The binder, a nanobody, covers a patch of strands, loops and a little helix on molybdopterin synthase catalytic subunit 1 from Nocardioides. Tryptophan, histidine and proline rings share this surface with polar and charged side chains.

Target sequence: MTHPAVRLVGLRETPLDVEEVLGSLDDDASGGLVLFVGRVRDHDGGKGVTGLDYSAHPTALDRLTAVCERVAEEHDVHGLAAVHRVGTLDIGDAAVVVATVSSHRGAAFEASRALIDTLKAEVPIWKHQRFGDGTEEWVGSP

Starting nanobody: EVQLVESGGGLVQAGGSLRLSCVASGIDIEDDPLAWYRQPPGNERDWVATIFEDNTYYADSVKGRFTVSRDNAKNTLYLQMNSLEPEDTATYYCWDFFYKIWGQGTLVTVSS

Predicted complex (target, then binder):
Amino acid sequence: MTHPAVRLVGLRETPLDVEEVLGSLDDDASGGLVLFVGRVRDHDGGKGVTGLDYSAHPTALDRLTAVCERVAEEHDVHGLAAVHRVGTLDIGDAAVVVATVSSHRGAAFEASRALIDTLKAEVPIWKHQRFGDGTEEWVGSP
Amino acid sequence: EVQLVESGGGLVQAGGSLRLSCVASGIDIEDDPLAWYRQPPGNERDWVATIFEDNTYYADSVKGRFTVSRDNAKNTLYLQMNSLEPEDTATYYCWDFFYKIWGQGTLVTVSS
């Protein structure tokens, strides 16, 4: 059994469903909710980006779960959820959706920030970007 | 033309050791996350070990017995397999997470 505040952790090969993430936290509606959606931008590194692909290491889900559990242990949250997209994305698609709920809105913001920052630093999900000139490059972790 | 070519497989007695090699061409292994997978007879491929930058990762079934490493000057990935068990019998493949390519595999047979 994972930490009870961790309500949803997932990797998805299909477009992320923000309602799924919010729905995982419905039973904790007695607090402030912070939602973060990271989307594919149309520009990176001075080049126009037309799309990107994410590859996940076989341990990525376990590592994401561990990050979520650590954030839940270190912060005063009633619930949190994190899903990350893998596979091919288009401009404007959500790459990651994170939500946190706490009775204290400052705690929800701090937990959401910690979750995103830690996820980007520790979870082995790698990106490959496509550019408007038809070139492609592998870019390391986010 | 990116290629990964595995070698070093063979027949070994239980408790023995074997070192596998994966020679890469068309890529620089220093830059990519690279892994070993294995496919036991009649089964799907299972992840074994990964190396990326200075980090190594291992499946629970091989921790403490297998060591993944690389030699950037030879553009070669290695898997040192110690304390081999019959359950380690499989075709071993290397995998590049960025290019998403497999080698052709090298067969390891562990006899009792």

Every structure and every verdict on binding here comes from computation, not measurement. Numbering runs sequentially along each chain, without an antibody scheme. Each round mutates the parent, meaning the best binder so far.

Binder Thr50, in CDR2, rests against target His57 and hydrogen-bonds to it. Does Thr50 to Ser leave affinity intact?

Prediction: Yes, roughly intact, and the parent stays. Serine keeps the hydrogen bond, so threonine's methyl group seems dispensable. Elsewhere the binder gains contact with target Trp138 and Arg63, while its losses include a salt bridge to target Asp53.

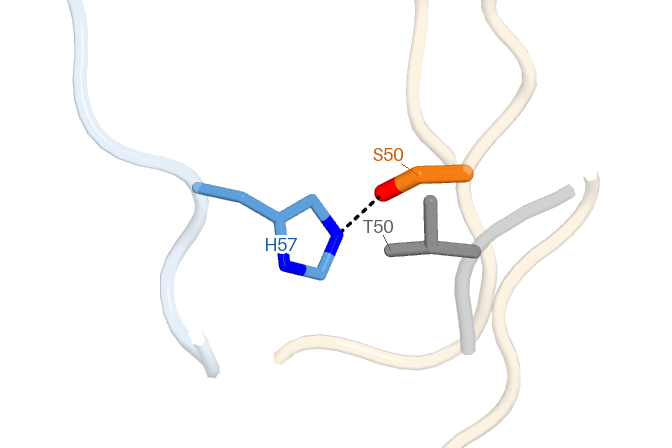
Thr50 to Ser beside target His57, with the old side chain gray, the new one orange and target residues blue. The close-ups each come from a single predicted structure, whose polar contacts are dashed; the description keeps to bonds found in a majority of the models.

Binder Phe97, in CDR3, lies against target His57, Pro58 and Trp126. What is the effect of Phe97 to Tyr on binding?

Prediction: Negative, and strongly so. No reliable pose emerges, and the mutation is dropped. The added hydroxyl may find neither room nor a polar partner among those rings.

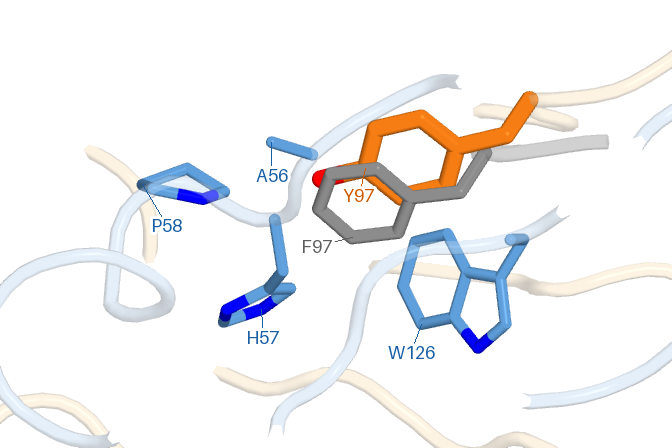
Phe97 to Tyr with target Ala56, His57, Pro58 and Trp126.

Binder Asp32, in CDR1, has no consistent contact with the target. Is Asp32 to Arg an improvement on the parent?

Prediction: Yes, an improvement, and this becomes the parent. Arginine reaches target Trp138, as binder Pro33 and Phe52 now do, although the salt bridge to target Asp53 goes. A long, positively charged side chain plausibly suits an aromatic face better than a short acid.

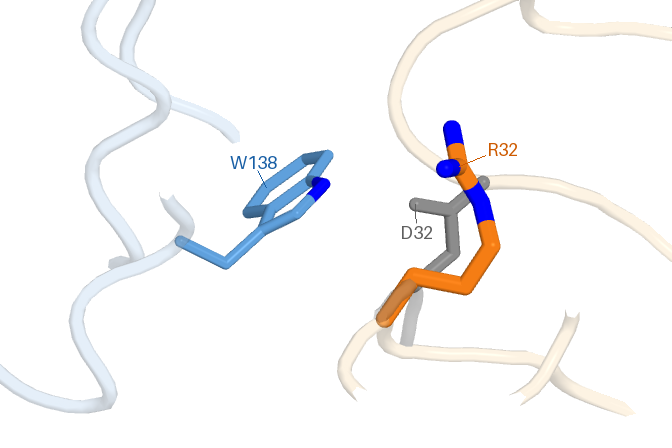
Asp32 to Arg near target Trp138, with the old binder laid onto the new pose.

Binder Thr50 now touches target Trp126 as well as His57, while binder Asn55, also in CDR2, makes no lasting contact. How would you evaluate Thr50 to Ser together with Asn55 to Lys?

Prediction: Affinity increases, and both mutations carry forward. Serine keeps its packing and hydrogen bond with target His57 but leaves Trp126, and lysine only grazes target Ala121. These contacts do not explain the gain, and neither mutation is tested alone on this parent.

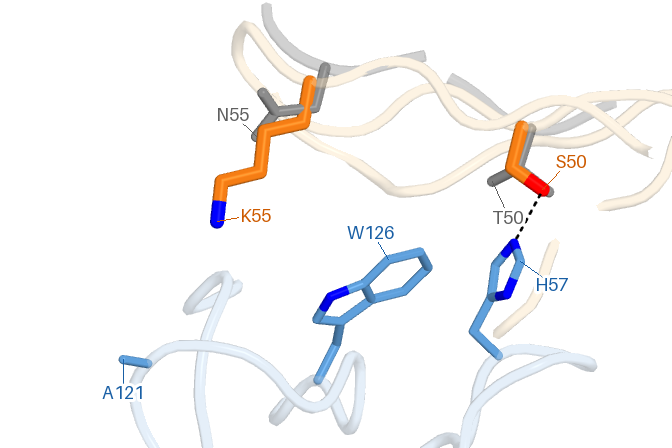
Thr50 to Ser and Asn55 to Lys with target His57, Ala121 and Trp126.

Binder Phe52, in CDR2, spreads across target Trp126, Trp138, Val139 and Gly140. How is binding affected by Phe52 to Leu?

Prediction: Very negatively, so phenylalanine stays. The pose shifts, leucine settles on target His57 and Trp126, and binder Tyr57 loses target Pro124 and Trp126. With these neighbours, the broad ring may help set how the nanobody sits.

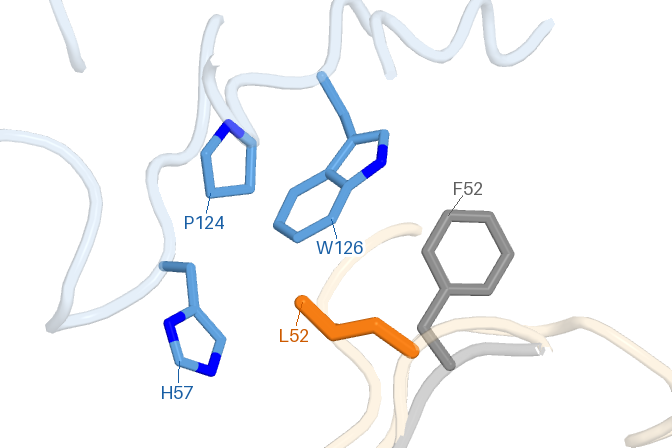
Phe52 to Leu with target His57, Pro124 and Trp126, the old binder overlaid on the new pose.

Binder Pro33, in CDR1, touches target Trp126 and Trp138. How would you rate Pro33 to Leu?

Prediction: Most likely very harmful, and the parent stands. Leucine keeps only target Trp126, and binder Phe52 loses target Trp138, Val139 and Gly140. Proline's compact, rigid ring probably provides a fit that hydrophobicity alone cannot.

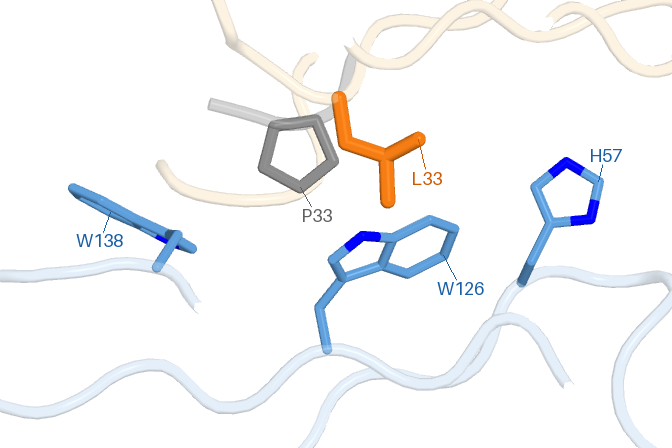
Pro33 to Leu with target His57, Trp126 and Trp138.

In CDR2, binder Glu53 brushes target Trp138, Val139 and Gly140, and binder Lys55 just reaches target Ala121. Do Glu53 to Gly and Lys55 to Glu together leave affinity intact?

Prediction: Yes, about the same, so the parent is kept. Neither new residue holds a contact. Both positions appear peripheral in this pose, though opposing effects could cancel.

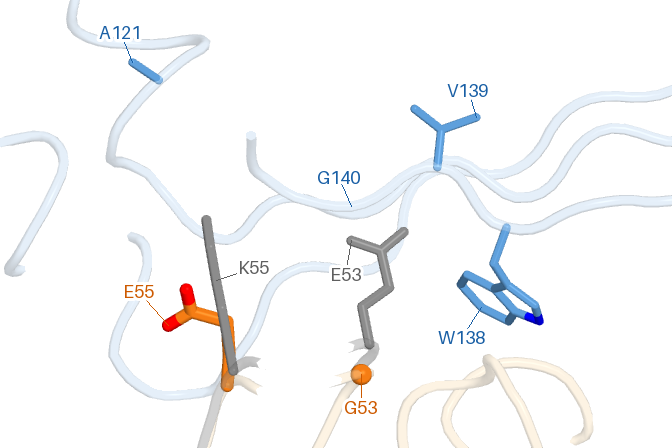
Glu53 to Gly and Lys55 to Glu with target Ala121, Trp138, Val139 and Gly140.

Binder Pro33 and Phe52 both lean on target Trp126 and Trp138. Would Pro33 to Leu with Phe52 to His improve on the parent?

Prediction: No, a large step backward, and neither is kept. In a shifted pose, leucine meets target His57 and Trp126, while the new histidine touches target Trp126 and hydrogen-bonds to the backbone of target Pro142. The salt bridge to target Asp53 returns, but binder Tyr57 loses target Arg63, Pro124 and Trp126. The leucine is already damaging alone, so the histidine's share is unclear.

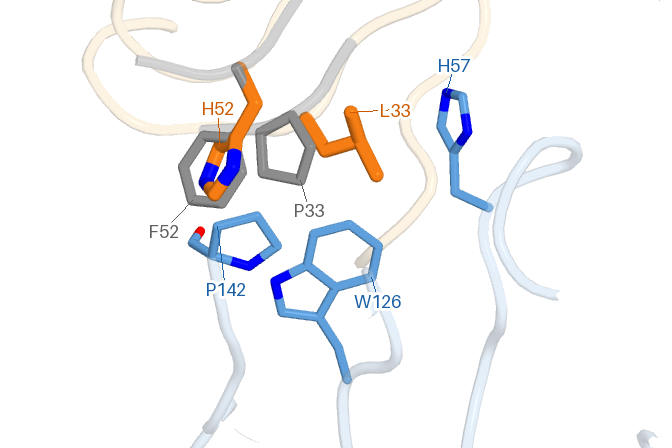
Pro33 to Leu and Phe52 to His with target His57, Trp126 and Pro142, the old binder overlaid on the new pose.

Binder Pro33 spans the two target tryptophans, and binder Phe97, besides its ring contacts, makes a backbone hydrogen bond to target Ser55. What do Pro33 to Gly and Phe97 to Ile together do to affinity?

Prediction: Affinity decreases sharply, and the pair is discarded. The binder cannot be placed with confidence. Glycine may loosen CDR1 and isoleucine may fit poorly where a flat ring lay, but the effects cannot be separated.

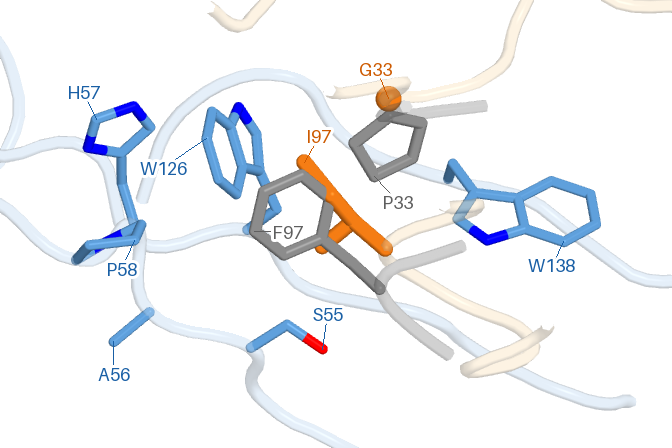
Pro33 to Gly and Phe97 to Ile with target Ser55, His57, Pro58, Trp126 and Trp138.

Take binder Pro33 and Phe52 again, on target Trp126 and Trp138. How would you evaluate Pro33 to Met with Phe52 to Asp?

Prediction: Affinity falls steeply, and the parent remains. There is no trustworthy pose to inspect. Burying an acid against tryptophans is probably costly, and flexible methionine may also be a poor substitute for proline.

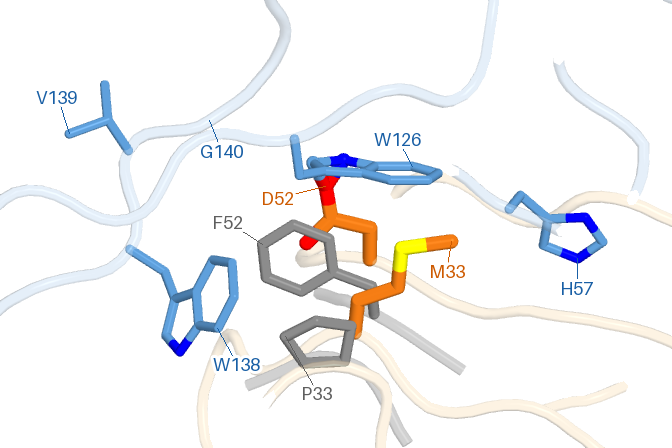
Pro33 to Met and Phe52 to Asp with target His57, Trp126, Trp138, Val139 and Gly140.

Binder Tyr57, in CDR2, contacts target His57, Arg63, Pro124 and Trp126, while binder Phe52 covers both target tryptophans. How is binding affected by Phe52 to Leu with Tyr57 to Val?

Prediction: It isn't, really, and the parent is unchanged. The pose shifts, with leucine on target His57, Trp126 and Pro142 and valine skimming target Thr59. Binder Glu53 gains target Pro142, while binder Tyr99 and the backbone of binder Phe98 engage target Trp138. This new seating may offset the penalty that leucine carries alone.

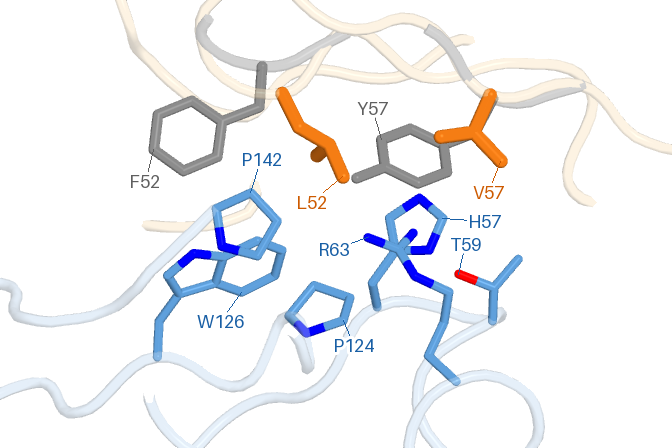
Phe52 to Leu and Tyr57 to Val with target His57, Thr59, Arg63, Pro124, Trp126 and Pro142, the old binder overlaid on the new pose.

The parent's Tyr57 still stretches across target His57, Arg63, Pro124 and Trp126. How would you rate Tyr57 to Ser?

Prediction: Harmful, most likely by a wide margin, so tyrosine stays. Serine manages only a light touch on target His57. The lost packing seems to go uncompensated here, unlike in the previous round.

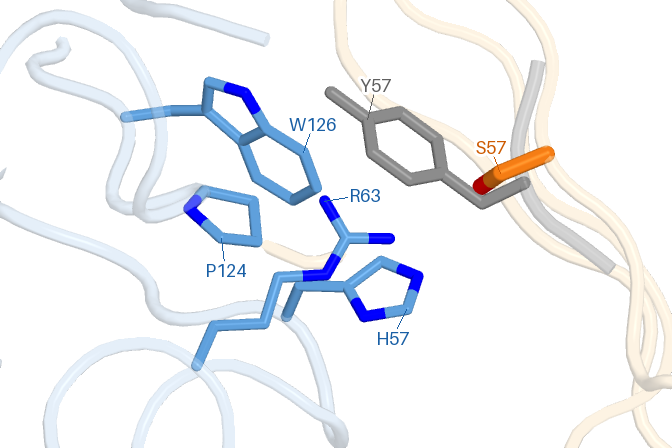
Tyr57 to Ser with target His57, Arg63, Pro124 and Trp126.

Binder Arg32 lies on target Trp138, and binder Ser50 hydrogen-bonds to target His57. Do Arg32 to Tyr and Ser50 to Asn together leave affinity intact?

Prediction: No, affinity drops greatly, and both are set aside. No dependable pose appears. Asparagine may crowd target His57, or tyrosine may fail to replace arginine, and this round cannot tell us which.

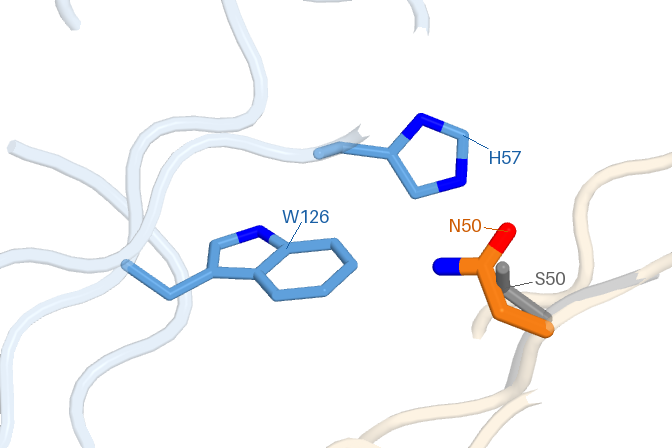
Ser50 to Asn with target His57 and Trp126, the variant laid onto the parent's pose.

Binder Phe98, in CDR3, sits against target His128 and Trp138. What is the effect of Phe98 to Ile on binding?

Prediction: Positive, by a large margin, making this the parent. Isoleucine keeps both contacts and adds target Trp126. Binder Phe52 exchanges target Trp138, Val139 and Gly140 for target His57, Pro124 and Pro142. The smaller, branched side chain probably nestles among the target's rings better than another ring does.

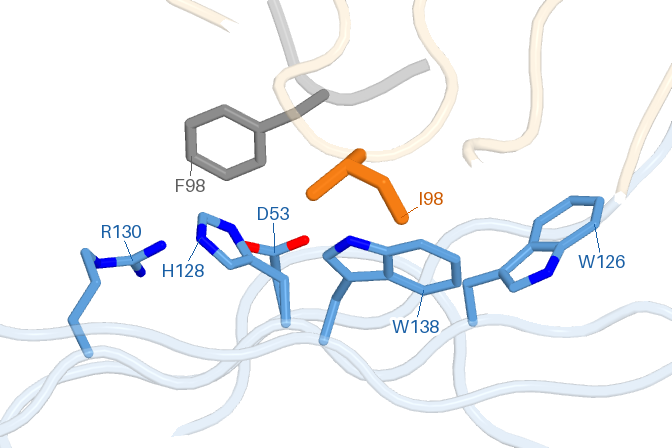
Phe98 to Ile with target Asp53, Trp126, His128, Arg130 and Trp138.

Beside that isoleucine, binder Phe97 still meets target His57, Pro58 and Trp126, its backbone hydrogen-bonded to target Ser55. Is Phe97 to Tyr an improvement on this parent?

Prediction: No, a long step backward, and phenylalanine is retained. Again no convincing pose forms. The same result in two backgrounds suggests that this site does not accommodate the hydroxyl.

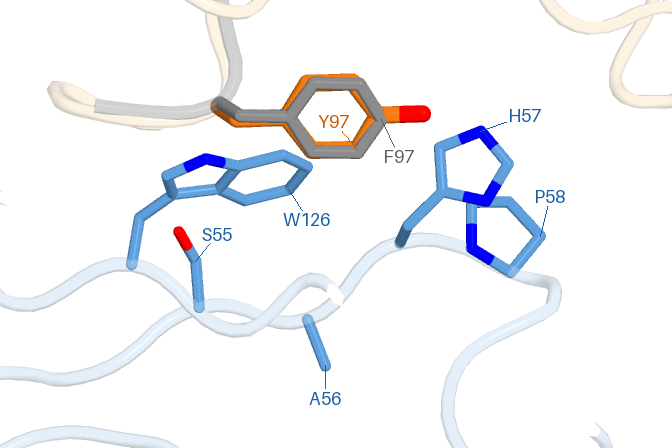
Phe97 to Tyr with target Ser55, Ala56, His57, Pro58 and Trp126.

The best design overall carries Asp32 to Arg, Thr50 to Ser, Asn55 to Lys and Phe98 to Ile. It is predicted to bind far better than the starting nanobody, with a confidently modelled interface.

Final nanobody: EVQLVESGGGLVQAGGSLRLSCVASGIDIEDRPLAWYRQPPGNERDWVASIFEDKTYYADSVKGRFTVSRDNAKNTLYLQMNSLEPEDTATYYCWDFIYKIWGQGTLVTVSS

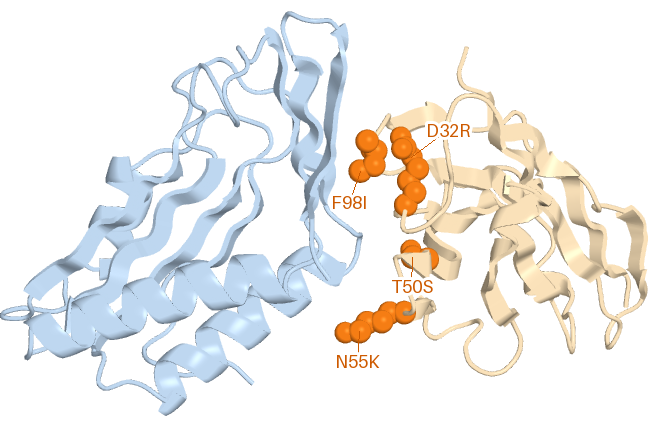
The final complex, with the target pale blue, the binder pale orange and the side chains that differ from the start as orange spheres.

So what does this target want? The predictions favor closely fitted nonpolar side chains over its His57, Pro58, Trp126 and Trp138. On the binder, that means compact Pro33, aromatic Phe52 and Phe97, and branched Ile98, with a small hydroxyl side chain at position 50 to hydrogen-bond to target His57. Binder Arg32 and Tyr57 are favored where tested, though neither is among the final design's main contacts.

Other modelled contacts are untested by mutation. Binder framework Trp47 covers target His57, Pro58 and Thr59, binder Tyr99 hydrogen-bonds to target Glu136, and binder Lys100 forms a salt bridge with target Asp53.

In the binder, the predictions argue against tyrosine at 97, replacing Pro33, and shrinking Phe52 or Tyr57 alone. Smaller residues at 52 and 57 are tolerated here only as a leucine and valine pair, in a shifted pose and with no predicted gain.